# Fitting a minibinder to a bacterial DUF1844 protein

The surface this binder covers on its target, a bacterial DUF1844 domain-containing protein, spans two helical stretches and a loop, mixing hydrophobic side chains with polar and charged ones. The binder, 81 residues long, lays two helices across it.

Target sequence: MAQQQHTDQALFTALLFSLHAAGMQQLGKIMNPLTGEVERDLEQAQATIEMLEMIKRKTAGNLVENENKLLARLLYELQMNYVEEAGKDQKSGTDPTSSGTTTSDTAQDKT

Starting binder: QNKRIKKIKWLIYLVIIAIELMEENIEDLKEEIEDDDIDEDDVEVLEDMIESMEDAKKIFKKLLKGLKKLLKKEEKKAKAQ

The two are predicted to dock like this:
């Protein structure tokens, strides 16, 4: 029982960091070593944040305190980085909403 | 086969990122613990978070080792053809 609970805490932490790493990469905070470039995809980053928010809702009342704190911390970090990156688009001219709306709706959907 | 090798390399990349982010978070928590204003009850929670991340890091390091073995196996198969 105690060993299984400890193992679950480590597995939960690993799950959280899998999503957190994906989000940080999607926010352009980490270089992609396969391409050698920093690539930003704010739509994907928002989807990753939504997955963590869903995990928070579905696990409510079932996490130990360190798990709750870690989930809140990692989610907040992604949320703040998302706002920061979206703000850069607002300052860079005519594409202030490109994080959510410039994906496939503008140039590719001209038909 | 080249497509499978690229996917394995991509998985290795993501595991490395997760390890590096965990290392950064652990370092940050250690600095927070050293803050003079921190409550001792909060210190215990932060120490539990660090322990959980150290254990999760072990899980990812084992996964990384397995993925590197799989990559070598797939590269050897591609050359044998």

The binder's first helix runs from the loop around target Pro33, past target Phe17, to target Arg73. Its second runs from target Lys69 toward target Ala10 and Ala14.

All structures and binding effects here are computed, and only experiments could confirm them. Each variant is compared with the parent, the best design so far. Residues belong to the binder unless marked as the target's.

## 1. Ser52 and Met53

What happens with lysine in place of Ser52 and phenylalanine in place of Met53? The variant comes out far behind in the prediction. In the parent, Ser52 hydrogen-bonds to target Thr13, and Met53 rests against target Phe17 and Leu70. The variant cannot be placed reliably, perhaps because the bulkier pair crowds the interface.

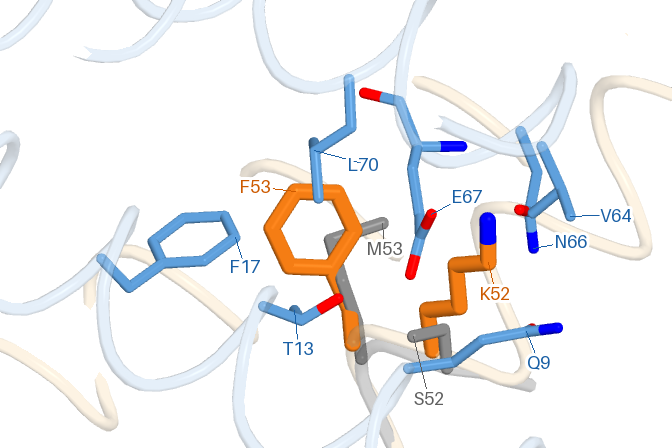
Lysine and phenylalanine (orange) in place of Ser52 and Met53 (gray), overlaid on the parent's pose near target Thr13, Phe17 and Leu70 (blue). Only one of the repeated predictions is pictured each time, with dashes for its possible hydrogen bonds; the text follows the consensus of the predictions, so the two can differ.

## 2. Glu32 and Glu51

How about leucine in place of Glu32 and aspartate in place of Glu51? Predicted binding is about unchanged, so the parent stays. Neither new residue keeps a steady contact. Target Arg73 loses Leu29 and its salt bridge to Glu32, but pairs with Asp28 instead, which may compensate.

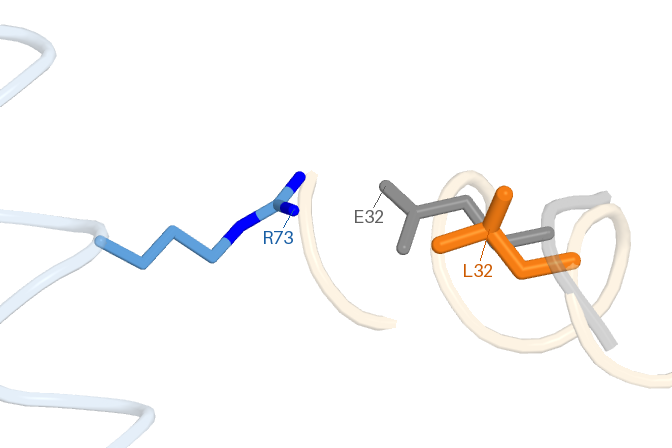
Leucine in place of Glu32, with target Arg73.

## 3. Lys9 and Met49

What do leucine in place of Lys9 and tryptophan in place of Met49 do? They are predicted to weaken binding greatly. Lys9 only grazes the loop, whereas Met49 nestles among target Asn66, Lys69 and Leu70. No dependable arrangement emerges; a rigid ring may not fit where flexible methionine does.

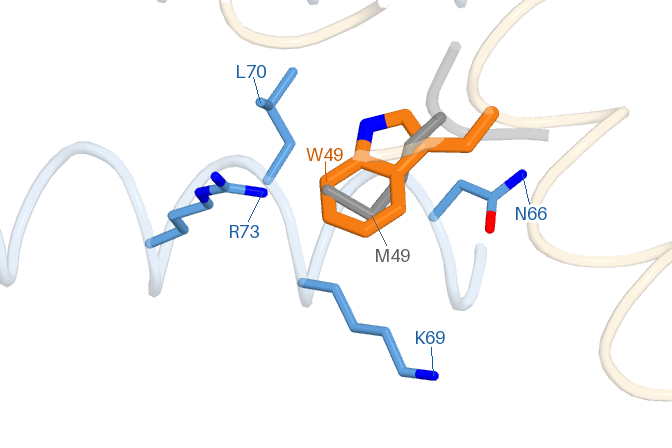
Tryptophan in place of Met49, with target Asn66, Lys69 and Leu70.

## 4. Leu29 and Ile59

And lysine in place of both Leu29 and Ile59? This variant falls far behind in the prediction. The original residues meet target Arg73 and Ala10, respectively. Positive charge is plausibly unwelcome beside an arginine or a methyl group, though the new complex is too uncertain to show this.

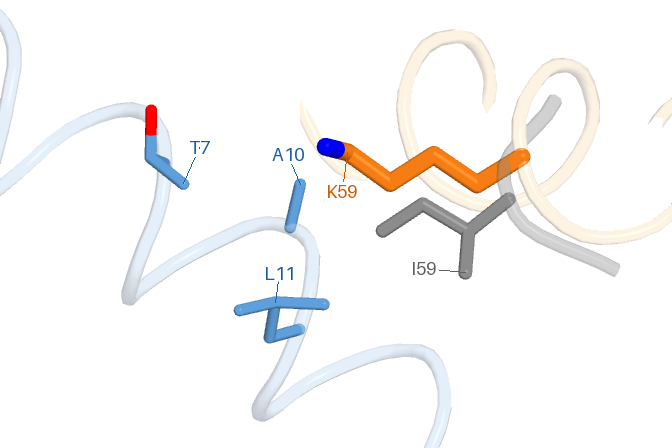
Lysine in place of Ile59, with target Ala10 and Leu11.

## 5. Asp42 and Ala56

Where do alanine in place of Asp42 and phenylalanine in place of Ala56 lead? To much weaker predicted binding, with no trustworthy placement. Alanine cannot keep the salt bridge to target Lys69, and phenylalanine probably overfills the space against target Thr13 and Ala14. Either could be responsible.

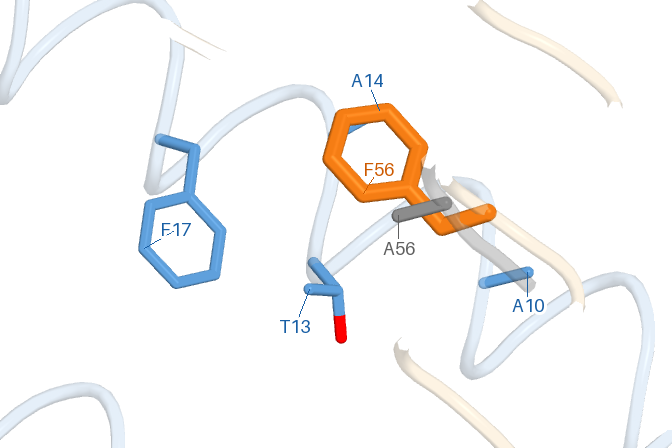
Phenylalanine in place of Ala56, with target Thr13 and Ala14.

## 6. Glu32 and Phe60

What follows from isoleucine in place of Glu32 and aspartate in place of Phe60? The prediction is roughly level, and the parent stays. Asp28 again takes over the bridge to target Arg73. Asp60 only brushes target Ala14, suggesting that the ring's packing there is dispensable.

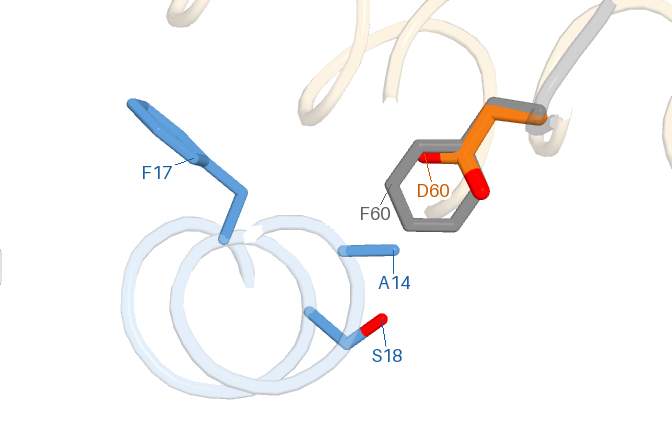
Aspartate in place of Phe60, with target Ala14, Phe17 and Ser18.

## 7. Trp10 and Ser52

How does the binder fare with phenylalanine in place of Trp10 and asparagine in place of Ser52? It comes out ahead in the prediction, and both swaps enter the new parent.

Serine's hydrogen bond to target Thr13 gives way to bonds with target Gln9 and Asn66, as suits a longer amide that both donates and accepts. Meanwhile, Asp48 loses its backbone bond to target Asn66, and Met53 leaves target Leu70. Position 10 makes little contact either way, so Asn52 is the likelier contributor, although it is not tested alone.

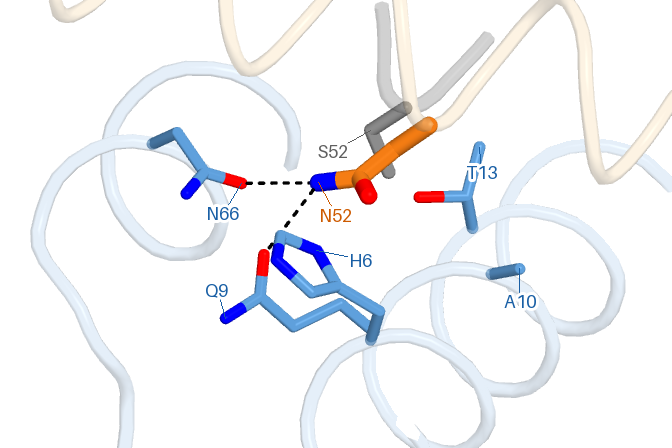
Asparagine in place of Ser52, with target Gln9, Thr13 and Asn66.

## 8. Leu29 and Met53

What about phenylalanine in place of Leu29 and isoleucine in place of Met53? The pair is predicted to weaken binding. Position 29 still meets target Arg73, while Ile53 keeps target Phe17 and adds target Thr13 and Leu70. These contacts do not explain the setback.

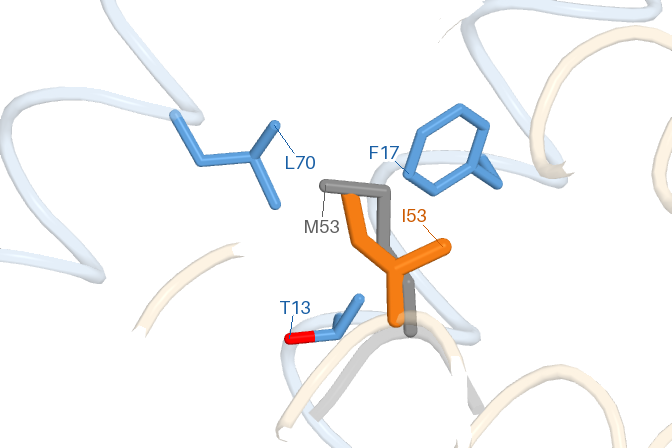
Isoleucine in place of Met53, with target Thr13, Phe17 and Leu70.

## 9. Glu32 and Met49

What comes of arginine in place of Glu32 and alanine in place of Met49? Predicted binding drops sharply, and no convincing complex forms. Arginine may repel target Arg73, glutamate's former partner, while alanine probably leaves a gap against target Asn66, Lys69 and Leu70.

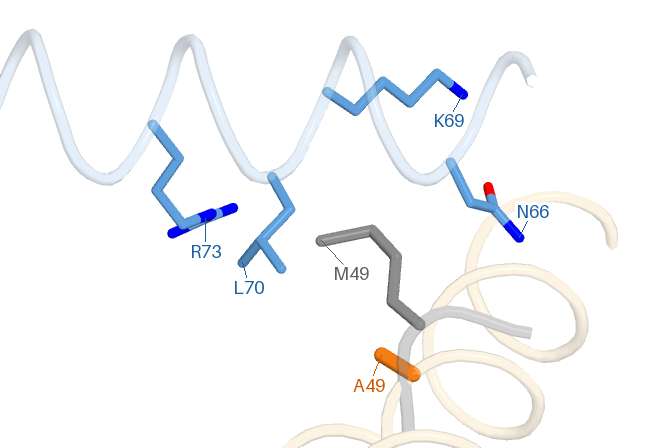
Alanine in place of Met49, with target Asn66, Lys69 and Leu70.

## 10. Leu14 and Glu32

Do lysine in place of Leu14 and phenylalanine in place of Glu32 change anything? Yes, the variant comes out behind in the prediction. Leucine's packing against target Gln25 becomes a faint touch on target Ala21. The bridge to target Arg73 also disappears, this time without a substitute.

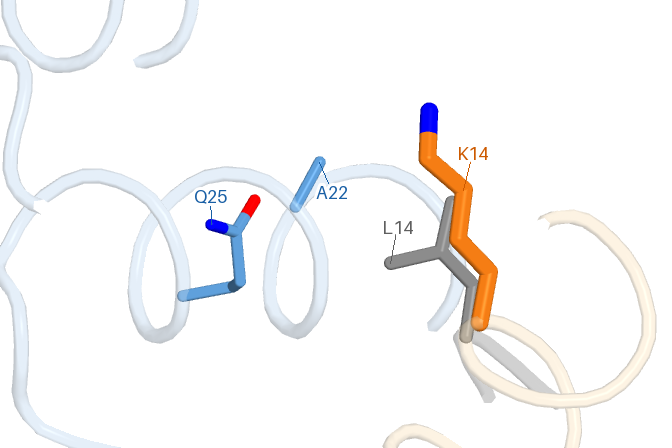
Lysine in place of Leu14, with target Ala22 and Gln25.

## 11. Leu21 and Asn52

What of valine in place of Leu21 and threonine in place of Asn52? They are predicted to weaken binding severely. Leucine spans target Phe17, His20, Ala21 and Met24; the shorter valine reaches only the first. Threonine loses both of asparagine's hydrogen bonds, and Tyr13 loses its bonds to the target loop's backbone.

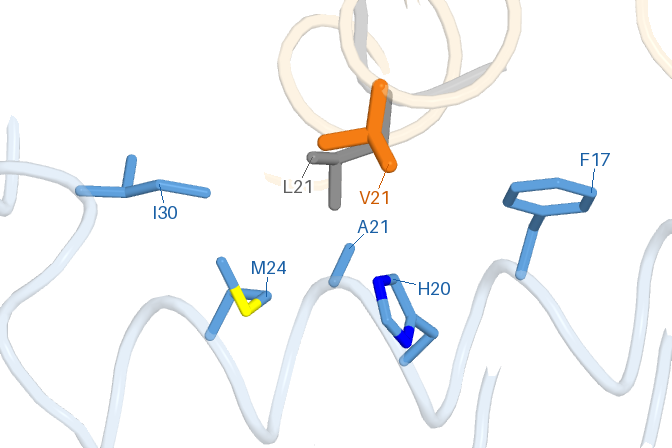
Valine in place of Leu21, with target Phe17, His20, Ala21 and Met24.

## 12. Leu21 and Ala56

How do glutamine in place of Leu21 and glycine in place of Ala56 compare? They trail the parent in the prediction. Polar glutamine reaches target Phe17, His20 and Ile30 but misses target Ala21 and Met24. Glycine lacks the methyl that fits against target Thr13 and Ala14, so both sites probably loosen.

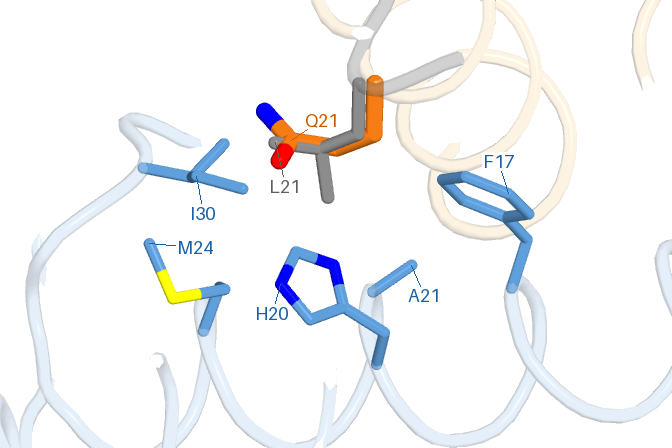
Glutamine in place of Leu21, with target Phe17, His20 and Ile30.

## 13. Ala18 and Phe60

What happens with aspartate in place of Ala18 and glutamine in place of Phe60? Predicted binding weakens. Asp18 gains a hydrogen bond to target Ser18 but presses a charge against target Phe17 and Ala21, probably at a cost. Leu21 loses target Phe17, and position 60 leaves target Ala14.

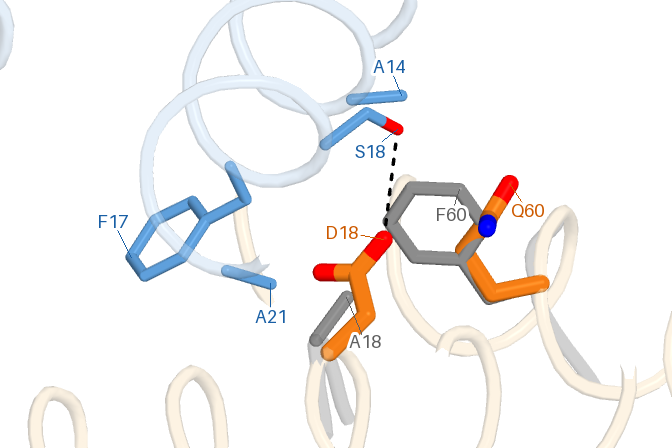
Aspartate and glutamine in place of Ala18 and Phe60, with target Ala14, Phe17, Ser18 and Ala21.

## 14. Tyr13 and Met53

And methionine in place of Tyr13, with isoleucine in place of Met53? Together they are predicted to strengthen binding, and this variant becomes the parent.

Met13 gives up tyrosine's hydrogen bonds to the backbone of target Ile30 and Asn32, but gains target Leu34. Ile16 and Ile17 now meet target Pro33, and Leu14 meets target Ala22, suggesting a closer hydrophobic fit. Ile53 again adds target Thr13 and Leu70. Since it also appears in the losing variant 8, its companion swap seems to matter.

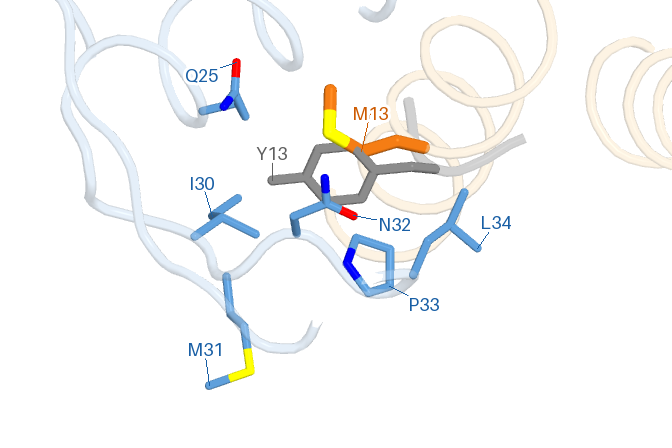
Methionine in place of Tyr13, with target Gln25, Asn32, Pro33 and Leu34.

## 15. Ile12 and Asp28

What do threonine in place of Ile12 and glutamate in place of Asp28 bring? Essentially a tie in the prediction, so neither is kept. Thr12 retains target Leu34. The longer Glu28 bridges to target Arg73, perhaps adding little because Glu32 already does so.

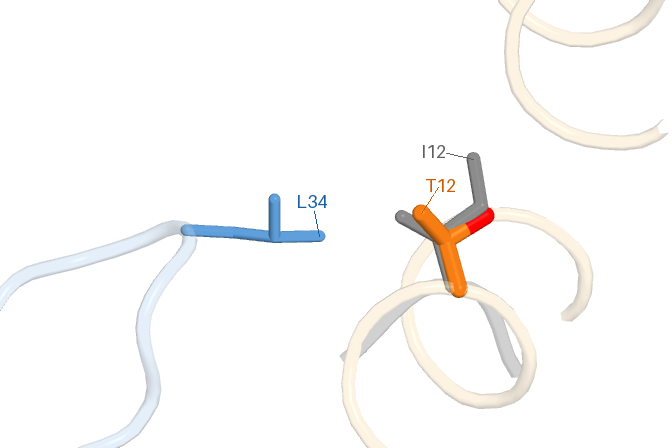
Threonine in place of Ile12, with target Leu34.

## 16. Asn25 and Glu51

Where do glutamate in place of Asn25 and phenylalanine in place of Glu51 leave us? Predicted binding holds steady, as does the parent. Position 25 turns its hydrogen bond with target Arg73 into a salt bridge, possibly offset by repulsion from target Glu77. Position 51 releases target His6, which Ile59 picks up.

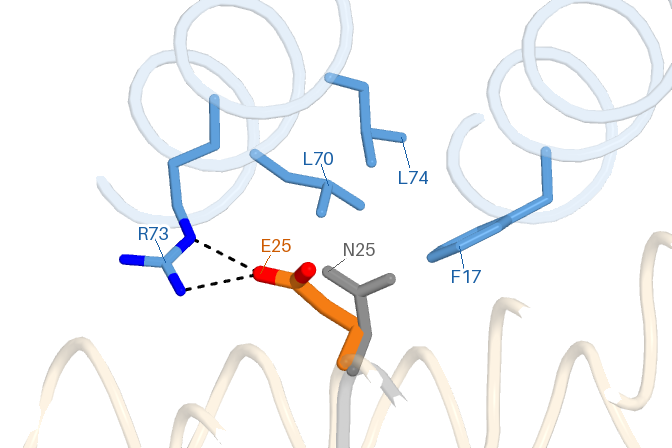
Glutamate in place of Asn25, with target Phe17 and Arg73.

## 17. Ile17 and Ala18

How about valine in place of Ile17 and phenylalanine in place of Ala18? The prediction puts this variant far behind. Val17 keeps target Pro33 but loses target Ala21, Gln25 and Ile30. Phe18 lands on target Ser18 and Ala21 and may prop the helix away, since Lys9 and Ile12 lose target Leu34.

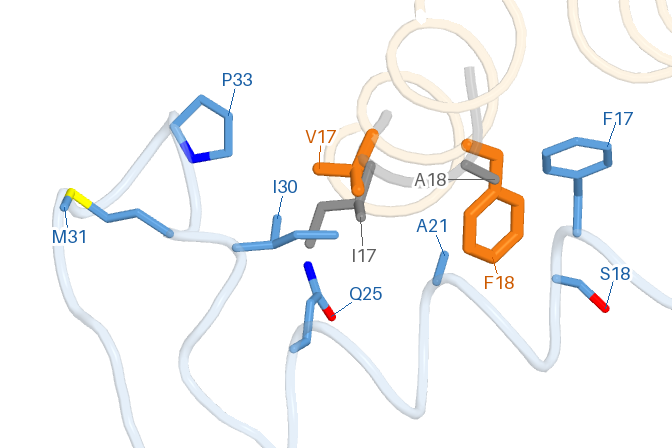
Valine and phenylalanine in place of Ile17 and Ala18, with target Ser18, Ala21, Ile30 and Pro33.

## 18. Lys9 and Asp55

Do tyrosine in place of Lys9 and lysine in place of Asp55 shift the balance? Not appreciably in the prediction, and the parent remains. Tyr9 only skims target Leu34, while position 55 trades a hydrogen bond to target His6 for contact with target Ala10. Both positions seem tolerant.

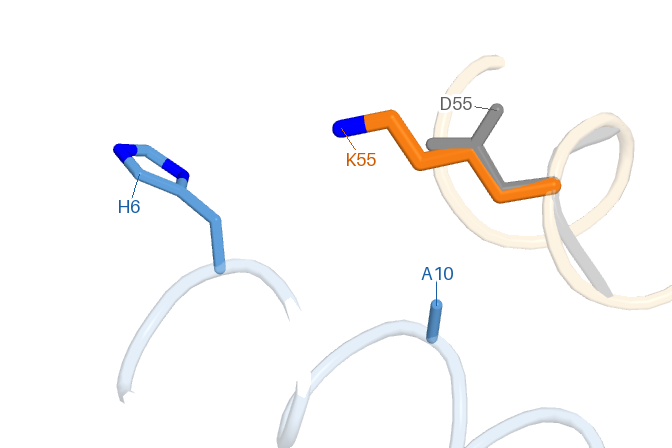
Lysine in place of Asp55, with target His6 and Ala10.

## 19. Ala18 and Glu32

What results from leucine in place of Ala18 and asparagine in place of Glu32? Predicted binding weakens greatly. Leu18 leans on target Phe17, and the bridge to target Arg73 goes. Phe10 gains the loop, but Lys9 and Ile12 lose target Leu34 and Met13 loses target Gln25, again suggesting that bulk at position 18 displaces the helix.

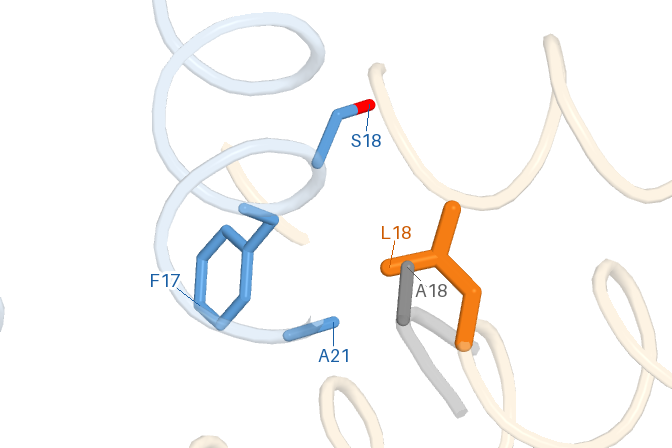
Leucine in place of Ala18, with target Phe17, Ser18 and Ala21.

## What this target wants

The best design is variant 14, which carries Phe10, Met13, Asn52 and Ile53 and comes out far ahead of the start in the prediction.

Final binder: QNKRIKKIKFLIMLVIIAIELMEENIEDLKEEIEDDDIDEDDVEVLEDMIENIEDAKKIFKKLLKGLKKLLKKEEKKAKAQ

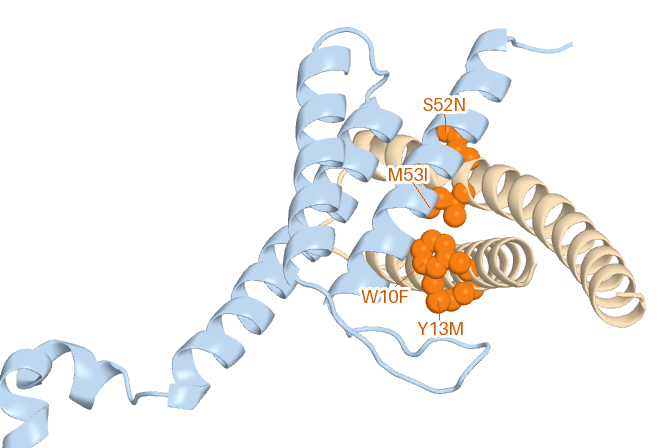
The final complex, with the target pale blue, the binder pale orange and side chains changed from the start as orange spheres.

The predictions favor a closely fitted hydrophobic center: Ile17 and Leu21 around target Ala21, Met49 and Ile53 against target Leu70, and small alanines at positions 18 and 56. Beside it, they favor flexible Met13 along the target loop and an amide at position 52 linking target Gln9 and Asn66. Because swaps come in pairs, these individual preferences are inferences.

Positions 9, 12, 51, 55 and 60 appear more forgiving. Target Arg73 seems to want an acidic partner, from position 28 or 32, but extra salt bridges bring no predicted gain. The changes to avoid are enlarging Ala18 or Ala56, shortening Ile17 or Leu21, greatly resizing Met49, and pushing charge into the hydrophobic center.